The starting design was an 86-residue, three-helix minibinder set against a mitochondrial import inner membrane translocase subunit from spider mites (Tetranychidae).

Target sequence: MAEQLNQFQKTELMDKLKQEIAMENFKELIRQMSEKCYKKCVSKPGAKLDSSETKCLNFCVDNYMDAWTKISRAYGSRIQRDA

Starting binder: LLNLFERFKEFMKLLDKLLEKIAKIIGKGGVDLEEIIEIALEDFKVIMKLVNLVVDADDDDDDDDIDEAFDKVDDTIDESVKKYKQ

Predicted structure:
């Protein structure tokens, strides 16, 4: 491939890098969220979940994702505004 | 039950906006893709640390702990902004 990238090649490379970074970050997000929520809601990992544990897990996941969304948005907005 | 694919799509949209902002701030004189990747990974680690801090405080159900967590979020974000200004 050419050592100097044209504008189209730079856009495609950036999109591919974004996909790879997003996949790695998504895996880490899932790992940390699962660890927190299972510790909070499930006392026996690997056992079948009852309806109470399932409700707890769904609420925990929704709350964690909501916090993640709000904090990541605030982080990006502060960088755009103040930097 | 929202499946992981829907949550992944939402995450991708937020990450895309963050990466675009980082690239514009850092790459005003040109784009260094390796530097952009390393910065995005560090920002994600900071974001995950802040999320866990807030979630842990919310589990305590103590309003003072929640307020303290958000103060640390603000301080940490201020510190990250200083990195971009350099």
């Amino acid at each position: 491939m050419a050592e100097q990238l044209n504008q189209f090649q730079k856009t495609e490379l950036m999109d591919k890098l974004k996909q790879e970074i997003a996949m790695e970050n998504f895996k880490e997000l899932i790992r940390q969220m699962s660890e927190k929520c299972y510790k909070k809601c499930v006392s026996k990992p690997g056992a079948k979940l009852d309806s109470s544990e399932t409700k707890c897990l769904n609420f925990c996941v929704d709350n964690y994702m909501d916090a993640w969304t709000k904090i990541s948005r605030a982080y990006g907005s502060r960088i755009q505004r103040d930097a | 039950l929202l499946n992981l694919f829907e949550r992944f799509k939402e995450f991708m949209k937020l990450l895309d906006k963050l990466l675009e902002k980082i690239a514009k701030i850092i790459g005003k004189g040109g784009v260094d893709l390796e530097e952009i990747i390393e910065i995005a990974l560090e920002d994600f680690k900071v974001i995950m640390k802040l999320v866990n801090l807030v979630v842990d405080a919310d589990d305590d159900d103590d309003d003072d702990d929640i307020d303290e967590a958000f103060d640390k979020v603000d301080d940490t974000i201020d510190e990250s902004v200083k990195k971009y200004k350099q």

Every structure here was predicted, and every binding outcome was inferred from those models rather than measured.

Binder helix 1 laid Phe8, Phe11, Met12 and Leu15 against the target surface around Ala22 and Phe26. Helix 2 ran from target Leu13 past Tyr64, Trp68 and Ile71, ending in aspartates that paired with target Lys36 and Lys40. Helix 3 covered target Tyr75, Arg78 and Ile79. This design was the initial baseline, meaning the best so far, against which a mutant was judged.

## Mutant 1: K21H

Binder Lys21, in helix 1, rested against target Gln80. Changing it to histidine had a neutral predicted effect. His21 kept the contact and added a hydrogen bond to Gln80, perhaps worth little because water competes for such bonds. The baseline kept lysine.

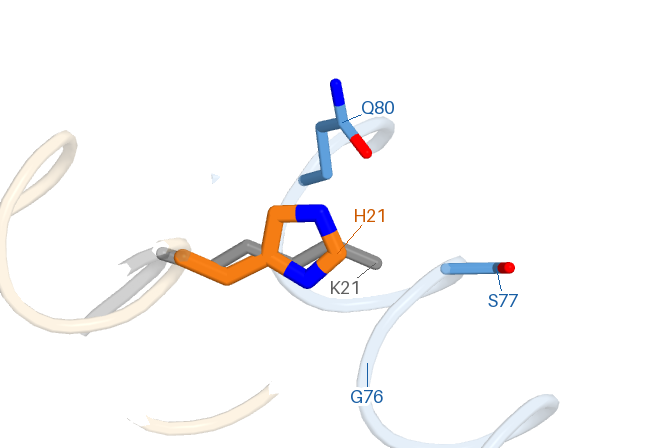
K21H beside target Gly76, Ser77 and Gln80, with the old side chain gray, the new one orange and target residues blue. Each close-up shows one of several predicted models, with close polar atoms joined by dashes; only those that persist from model to model count as bonds in the text.

## Mutant 2: F44Q

Glutamine replaced binder Phe44, a helix 2 residue lying against target Asn25 and Glu28. The predicted effect was probably negative, so phenylalanine stayed. Gln44 could not be placed reliably, though a flexible amide may cover this surface less well than a flat ring.

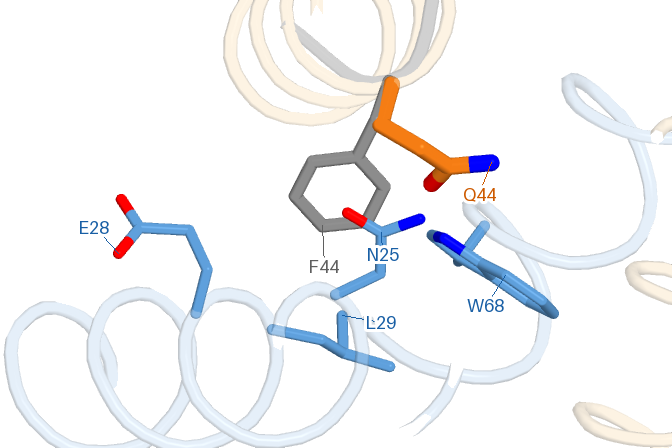
F44Q with target Asn25, Glu28, Leu29 and Trp68.

## Mutant 3: L15I

In helix 1, binder Leu15 touched target Ile21 and Ala22. Isoleucine made no appreciable difference to the prediction and was not adopted. It only grazed target Asn25, and binder Ile37 lost its contact with target Ile21, suggesting some slack in the packing here.

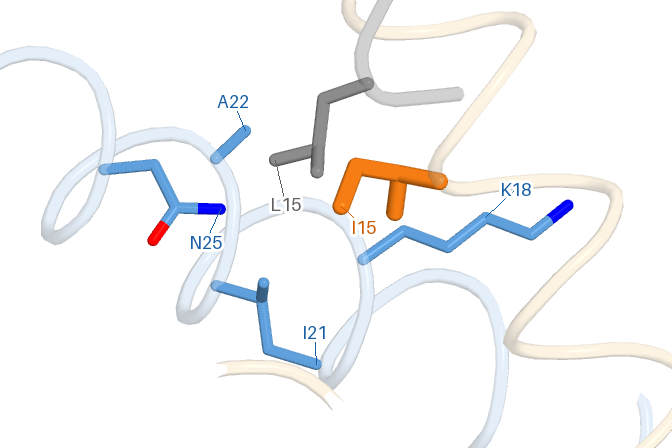
L15I with target Lys18, Ile21, Ala22 and Asn25.

## Mutant 4: F44P

This mutation put proline in place of binder Phe44, the ring against target Asn25 and Glu28. The predicted effect was strongly negative, and the mutant was dropped. No dependable pose emerged. Proline lacks the backbone NH needed for helical hydrogen bonding, so it likely disturbed helix 2 as well as removing the ring.

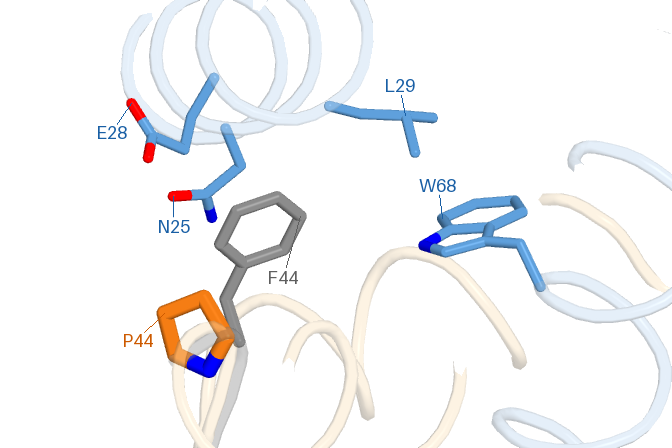
P44 replacing the binder's phenylalanine (F44P), with target Asn25, Glu28, Leu29 and Trp68.

## Mutant 5: L15M

Binder Leu15, next to target Ile21 and Ala22, became methionine. The prediction came out neutral, leaving leucine in place. Met15 brushed target Ala22, Asn25 and Trp68. Together with L15I, this suggested that the site tolerated several hydrophobic shapes of similar size.

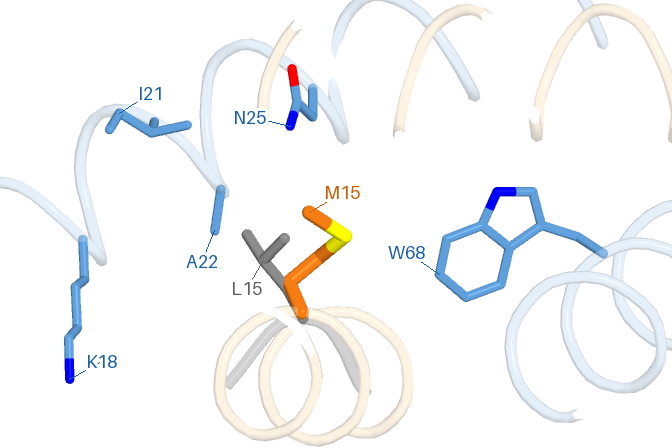
L15M among target Lys18, Ile21, Ala22, Asn25 and Trp68.

## Mutant 6: I77Y

On helix 3, binder Ile77 sat against target Tyr75 and Arg78. Tyrosine here had a negative predicted effect and was discarded. Its placement was too uncertain to read contacts from, but the ring may have been too bulky for the space.

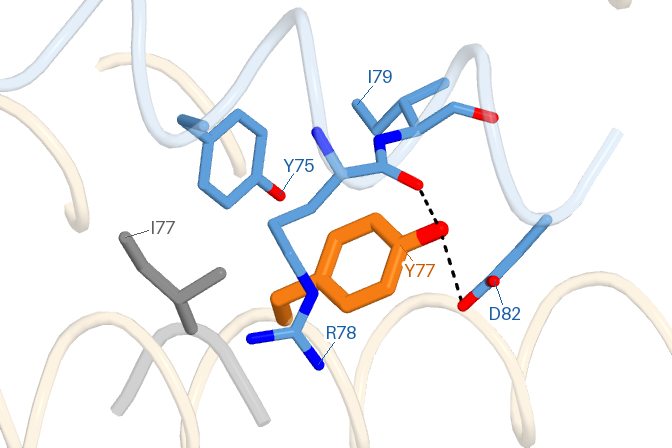
I77Y with target Tyr75, Arg78, Ile79 and Asp82.

## Mutant 7: S80F

Binder Ser80, also on helix 3, touched target Tyr75 and hydrogen-bonded to it. With phenylalanine substituted, the predicted effect was negative, and serine stayed. The new geometry was unresolved. Phenylalanine has no hydroxyl to make that bond and is much larger, and either difference could have mattered.

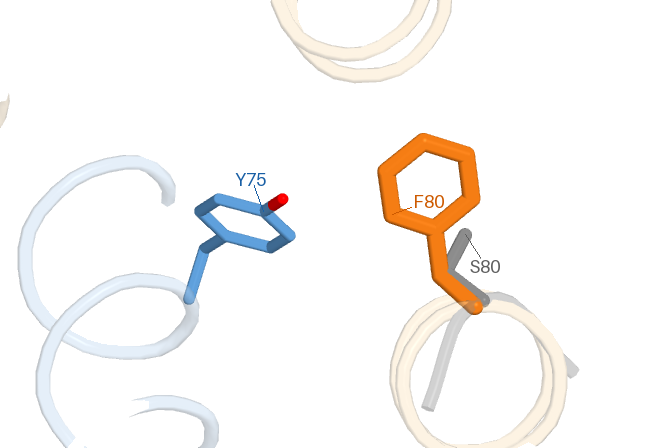
S80F beside target Tyr75.

## Mutant 8: L4A

Near the start of helix 1, binder Leu4 made glancing contact with target Phe26 and Ile30. Trimming it to alanine was neutral in the prediction, and the baseline stood. Ala4 had no consistent target partner, and binder Ile37 lost touch with target Ile21. The leucine apparently contributed little in this design.

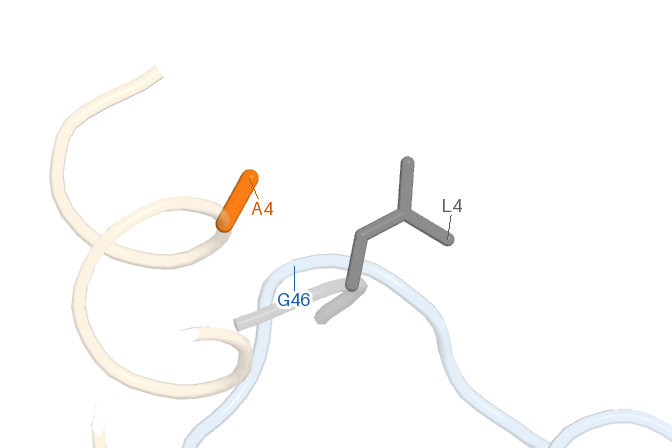
L4A, with the old binder overlaid on the new pose and target Gly46 drawn.

## Mutant 9: K21L

Leucine was substituted for binder Lys21, the neighbor of target Gln80. The predicted effect was positive, and K21L entered the baseline. Leu21 reached target Ile79 as well as Gln80, while binder Leu2 gained contact with target Val61. A branched hydrocarbon probably suited Ile79 better than either lysine or histidine had.

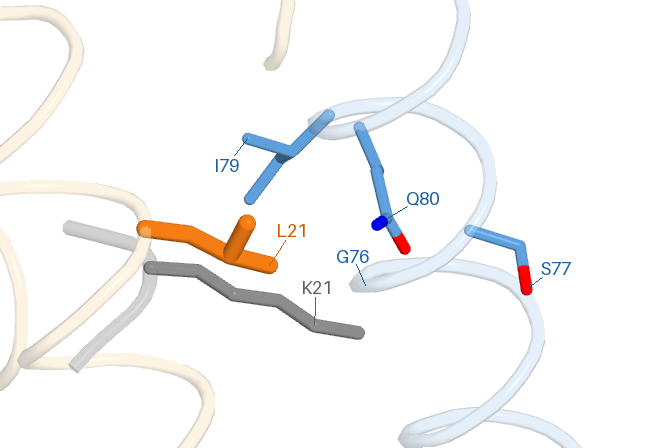
K21L with target Gly76, Ser77, Ile79 and Gln80.

## Mutant 10: L14I

Binder Leu14 in helix 1, which leaned on target Trp68, became isoleucine. This had a positive predicted effect and was carried forward with K21L. Ile14 kept Trp68 and added target Ser72. Elsewhere, binder Phe44 and Ile47 gained contact with Trp68, and binder Phe11 with target Leu29. Moving the side-chain branch nearer the backbone may have let both helices settle around the tryptophan.

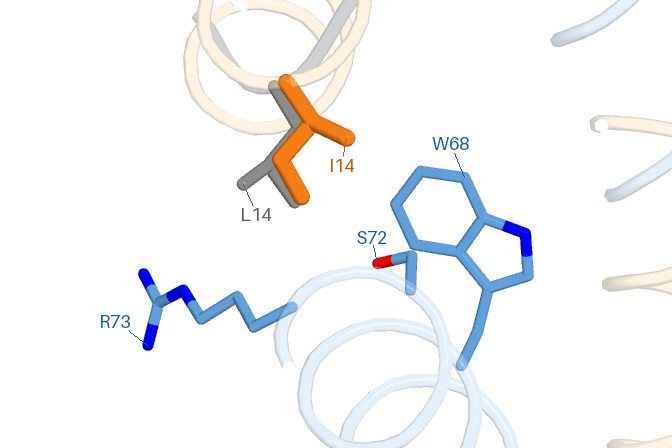
L14I with target Trp68, Ser72 and Arg73.

## Mutant 11: L21Q

Binder Leu21, by now against target Gly76, Ile79 and Gln80, was changed to glutamine. The predicted effect was negative, so leucine was retained. Gln21 still touched Gly76 and hydrogen-bonded to Gln80, but it lost Ile79. As histidine had also suggested, a bond to Gln80 seemed less useful than nonpolar contact with Ile79.

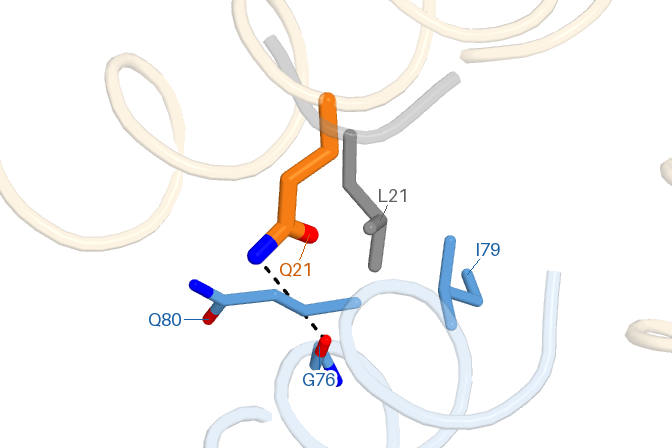
L21Q with target Gly76, Ile79 and Gln80.

## Mutant 12: M12F

Phenylalanine replaced binder Met12, which lay against target Lys18 and Ala22 from helix 1. A positive predicted effect brought M12F into the baseline. Phe12 kept Ala22 and exchanged Lys18 for target Phe26. Binder Phe8 gained target Ile30 and Met65, and binder Arg7 traded Phe26 for target Asp66. Binder Leu2 and Leu4 lost target Val61 and Phe26, respectively. Ring-to-ring packing plausibly helped, although the neighboring rearrangement may have contributed.

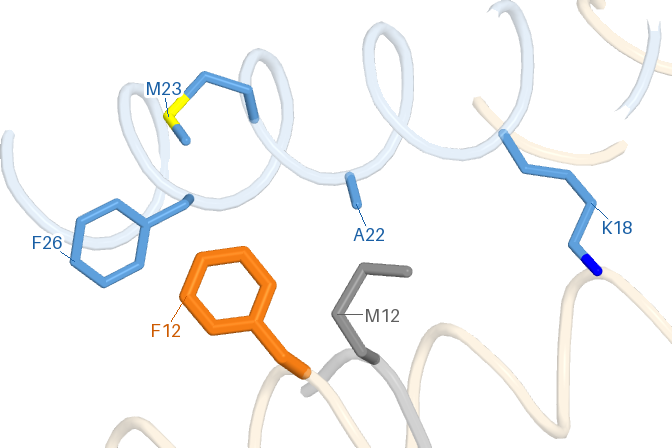
M12F with target Lys18, Ala22, Met23 and Phe26.

## Mutant 13: M48T

From helix 2, binder Met48 spanned target Leu29, Gln32 and Tyr64. Shortening it to threonine was negative in the prediction, and methionine stayed. Thr48 retained only Gln32, while binder Ile14 lost target Ser72 and binder Asn52 lost its packing against Tyr64. Threonine was probably too short and polar to fill the space.

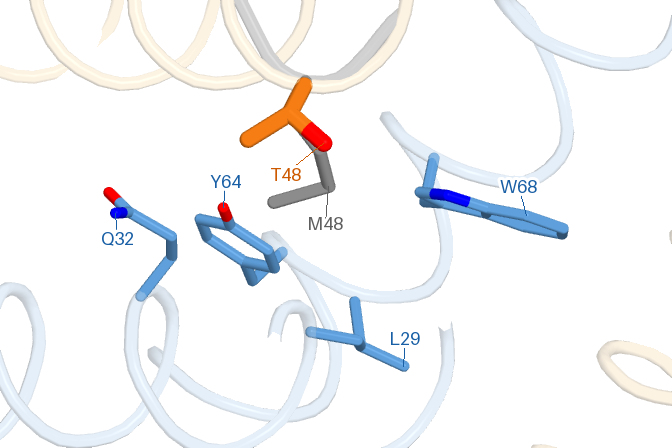
M48T with target Leu29, Gln32, Tyr64 and Trp68.

## Mutant 14: K45Q

Binder Lys45 on helix 2, which had no persistent target contact, became glutamine. The predicted effect was neutral, and the mutation was not kept. Gln45 found no partner either, as expected for a position outside the interface. Binder Leu33 lost target Met14 and binder Asp58 lost its hydrogen bond to target Asn63, without evident cost.

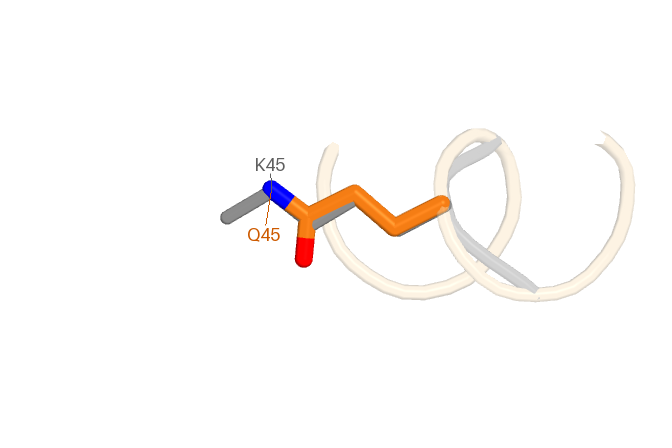
K45Q, with no target residue near enough to draw.

## Mutant 15: F11Y

Binder Phe11 in helix 1 nestled among target Asn25, Phe26, Leu29 and Trp68. Adding a hydroxyl to make tyrosine had a negative predicted effect, so the baseline held. Tyr11 hydrogen-bonded to the target backbone at Ala22 and Phe26 and kept the old contacts except Asn25. Binder Phe44 also traded target Glu28 for Ile21. The new bonds may not have repaid the cost of fitting a polar group into this largely nonpolar pocket.

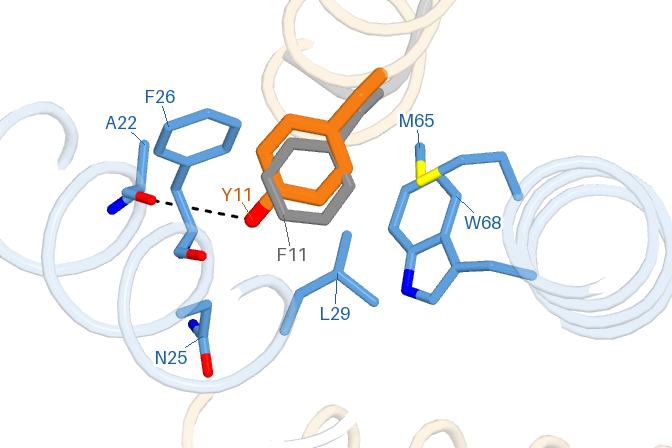
F11Y among target Ala22, Asn25, Phe26, Leu29, Met65 and Trp68.

## Mutant 16: E10M

Methionine replaced binder Glu10, a helix 1 residue salt-bridged to target Arg73. Predicted binding was essentially unchanged, and glutamate remained. Met10 only skimmed target Thr69 and Arg73, which suggested that the salt bridge was dispensable.

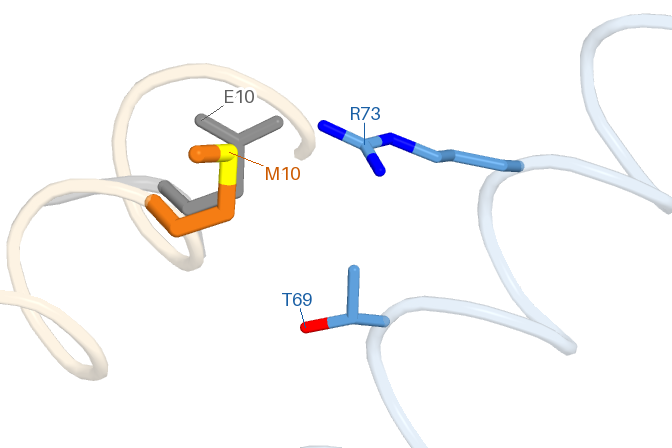
E10M with target Thr69 and Arg73.

## Mutant 17: E20R

Binder Glu20 in helix 1 formed a salt bridge with target Lys18, and arginine reversed its charge. The predicted effect was neutral, so the baseline was retained. Arg20 sat near the similarly charged Lys18, and binder Asp58 lost its hydrogen bond to target Asn63. These contacts did not explain the absence of a penalty.

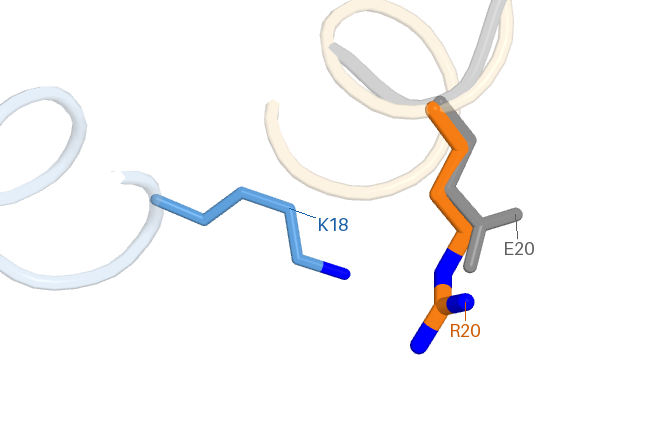
E20R beside target Lys18.

## The resulting design

The best design carried K21L, L14I and M12F. Their combined predicted effect relative to the start was strongly positive, and the interface was modelled with confidence.

Final binder: LLNLFERFKEFFKILDKLLELIAKIIGKGGVDLEEIIEIALEDFKVIMKLVNLVVDADDDDDDDDIDEAFDKVDDTIDESVKKYKQ

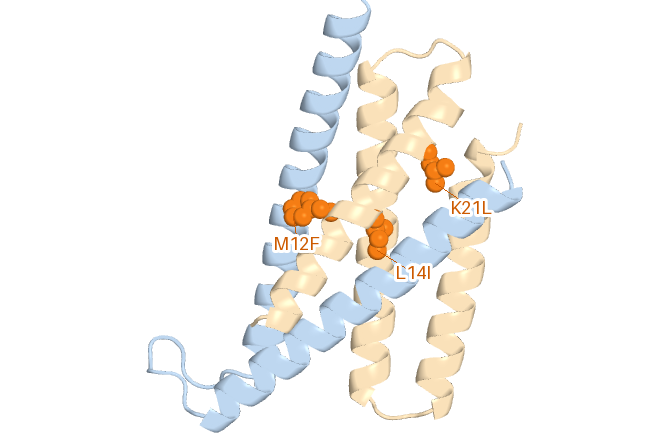
The whole final complex, with the target pale blue, the binder pale orange and the side chains changed by M12F, L14I and K21L as orange spheres.

Against this target, the predictions favored well-fitted nonpolar side chains. On binder helix 1, that meant phenylalanines at 11 and 12 around target Phe26, isoleucine at 14 against target Trp68 and Ser72, and leucine at 21 reaching target Ile79. On helix 2, they favored the ring of Phe44 and the long side chain of Met48. On helix 3, Ile77 and the small, hydrogen-bonding Ser80 suited target Tyr75 better than aromatic replacements did.

Binder positions 4, 10, 15, 20 and 45 tolerated the substitutions tried. The predictions argued against proline at 44, a short polar residue at 48, and exchanging nonpolar side chains at 11 or 21 for polar ones, even when these made new hydrogen bonds.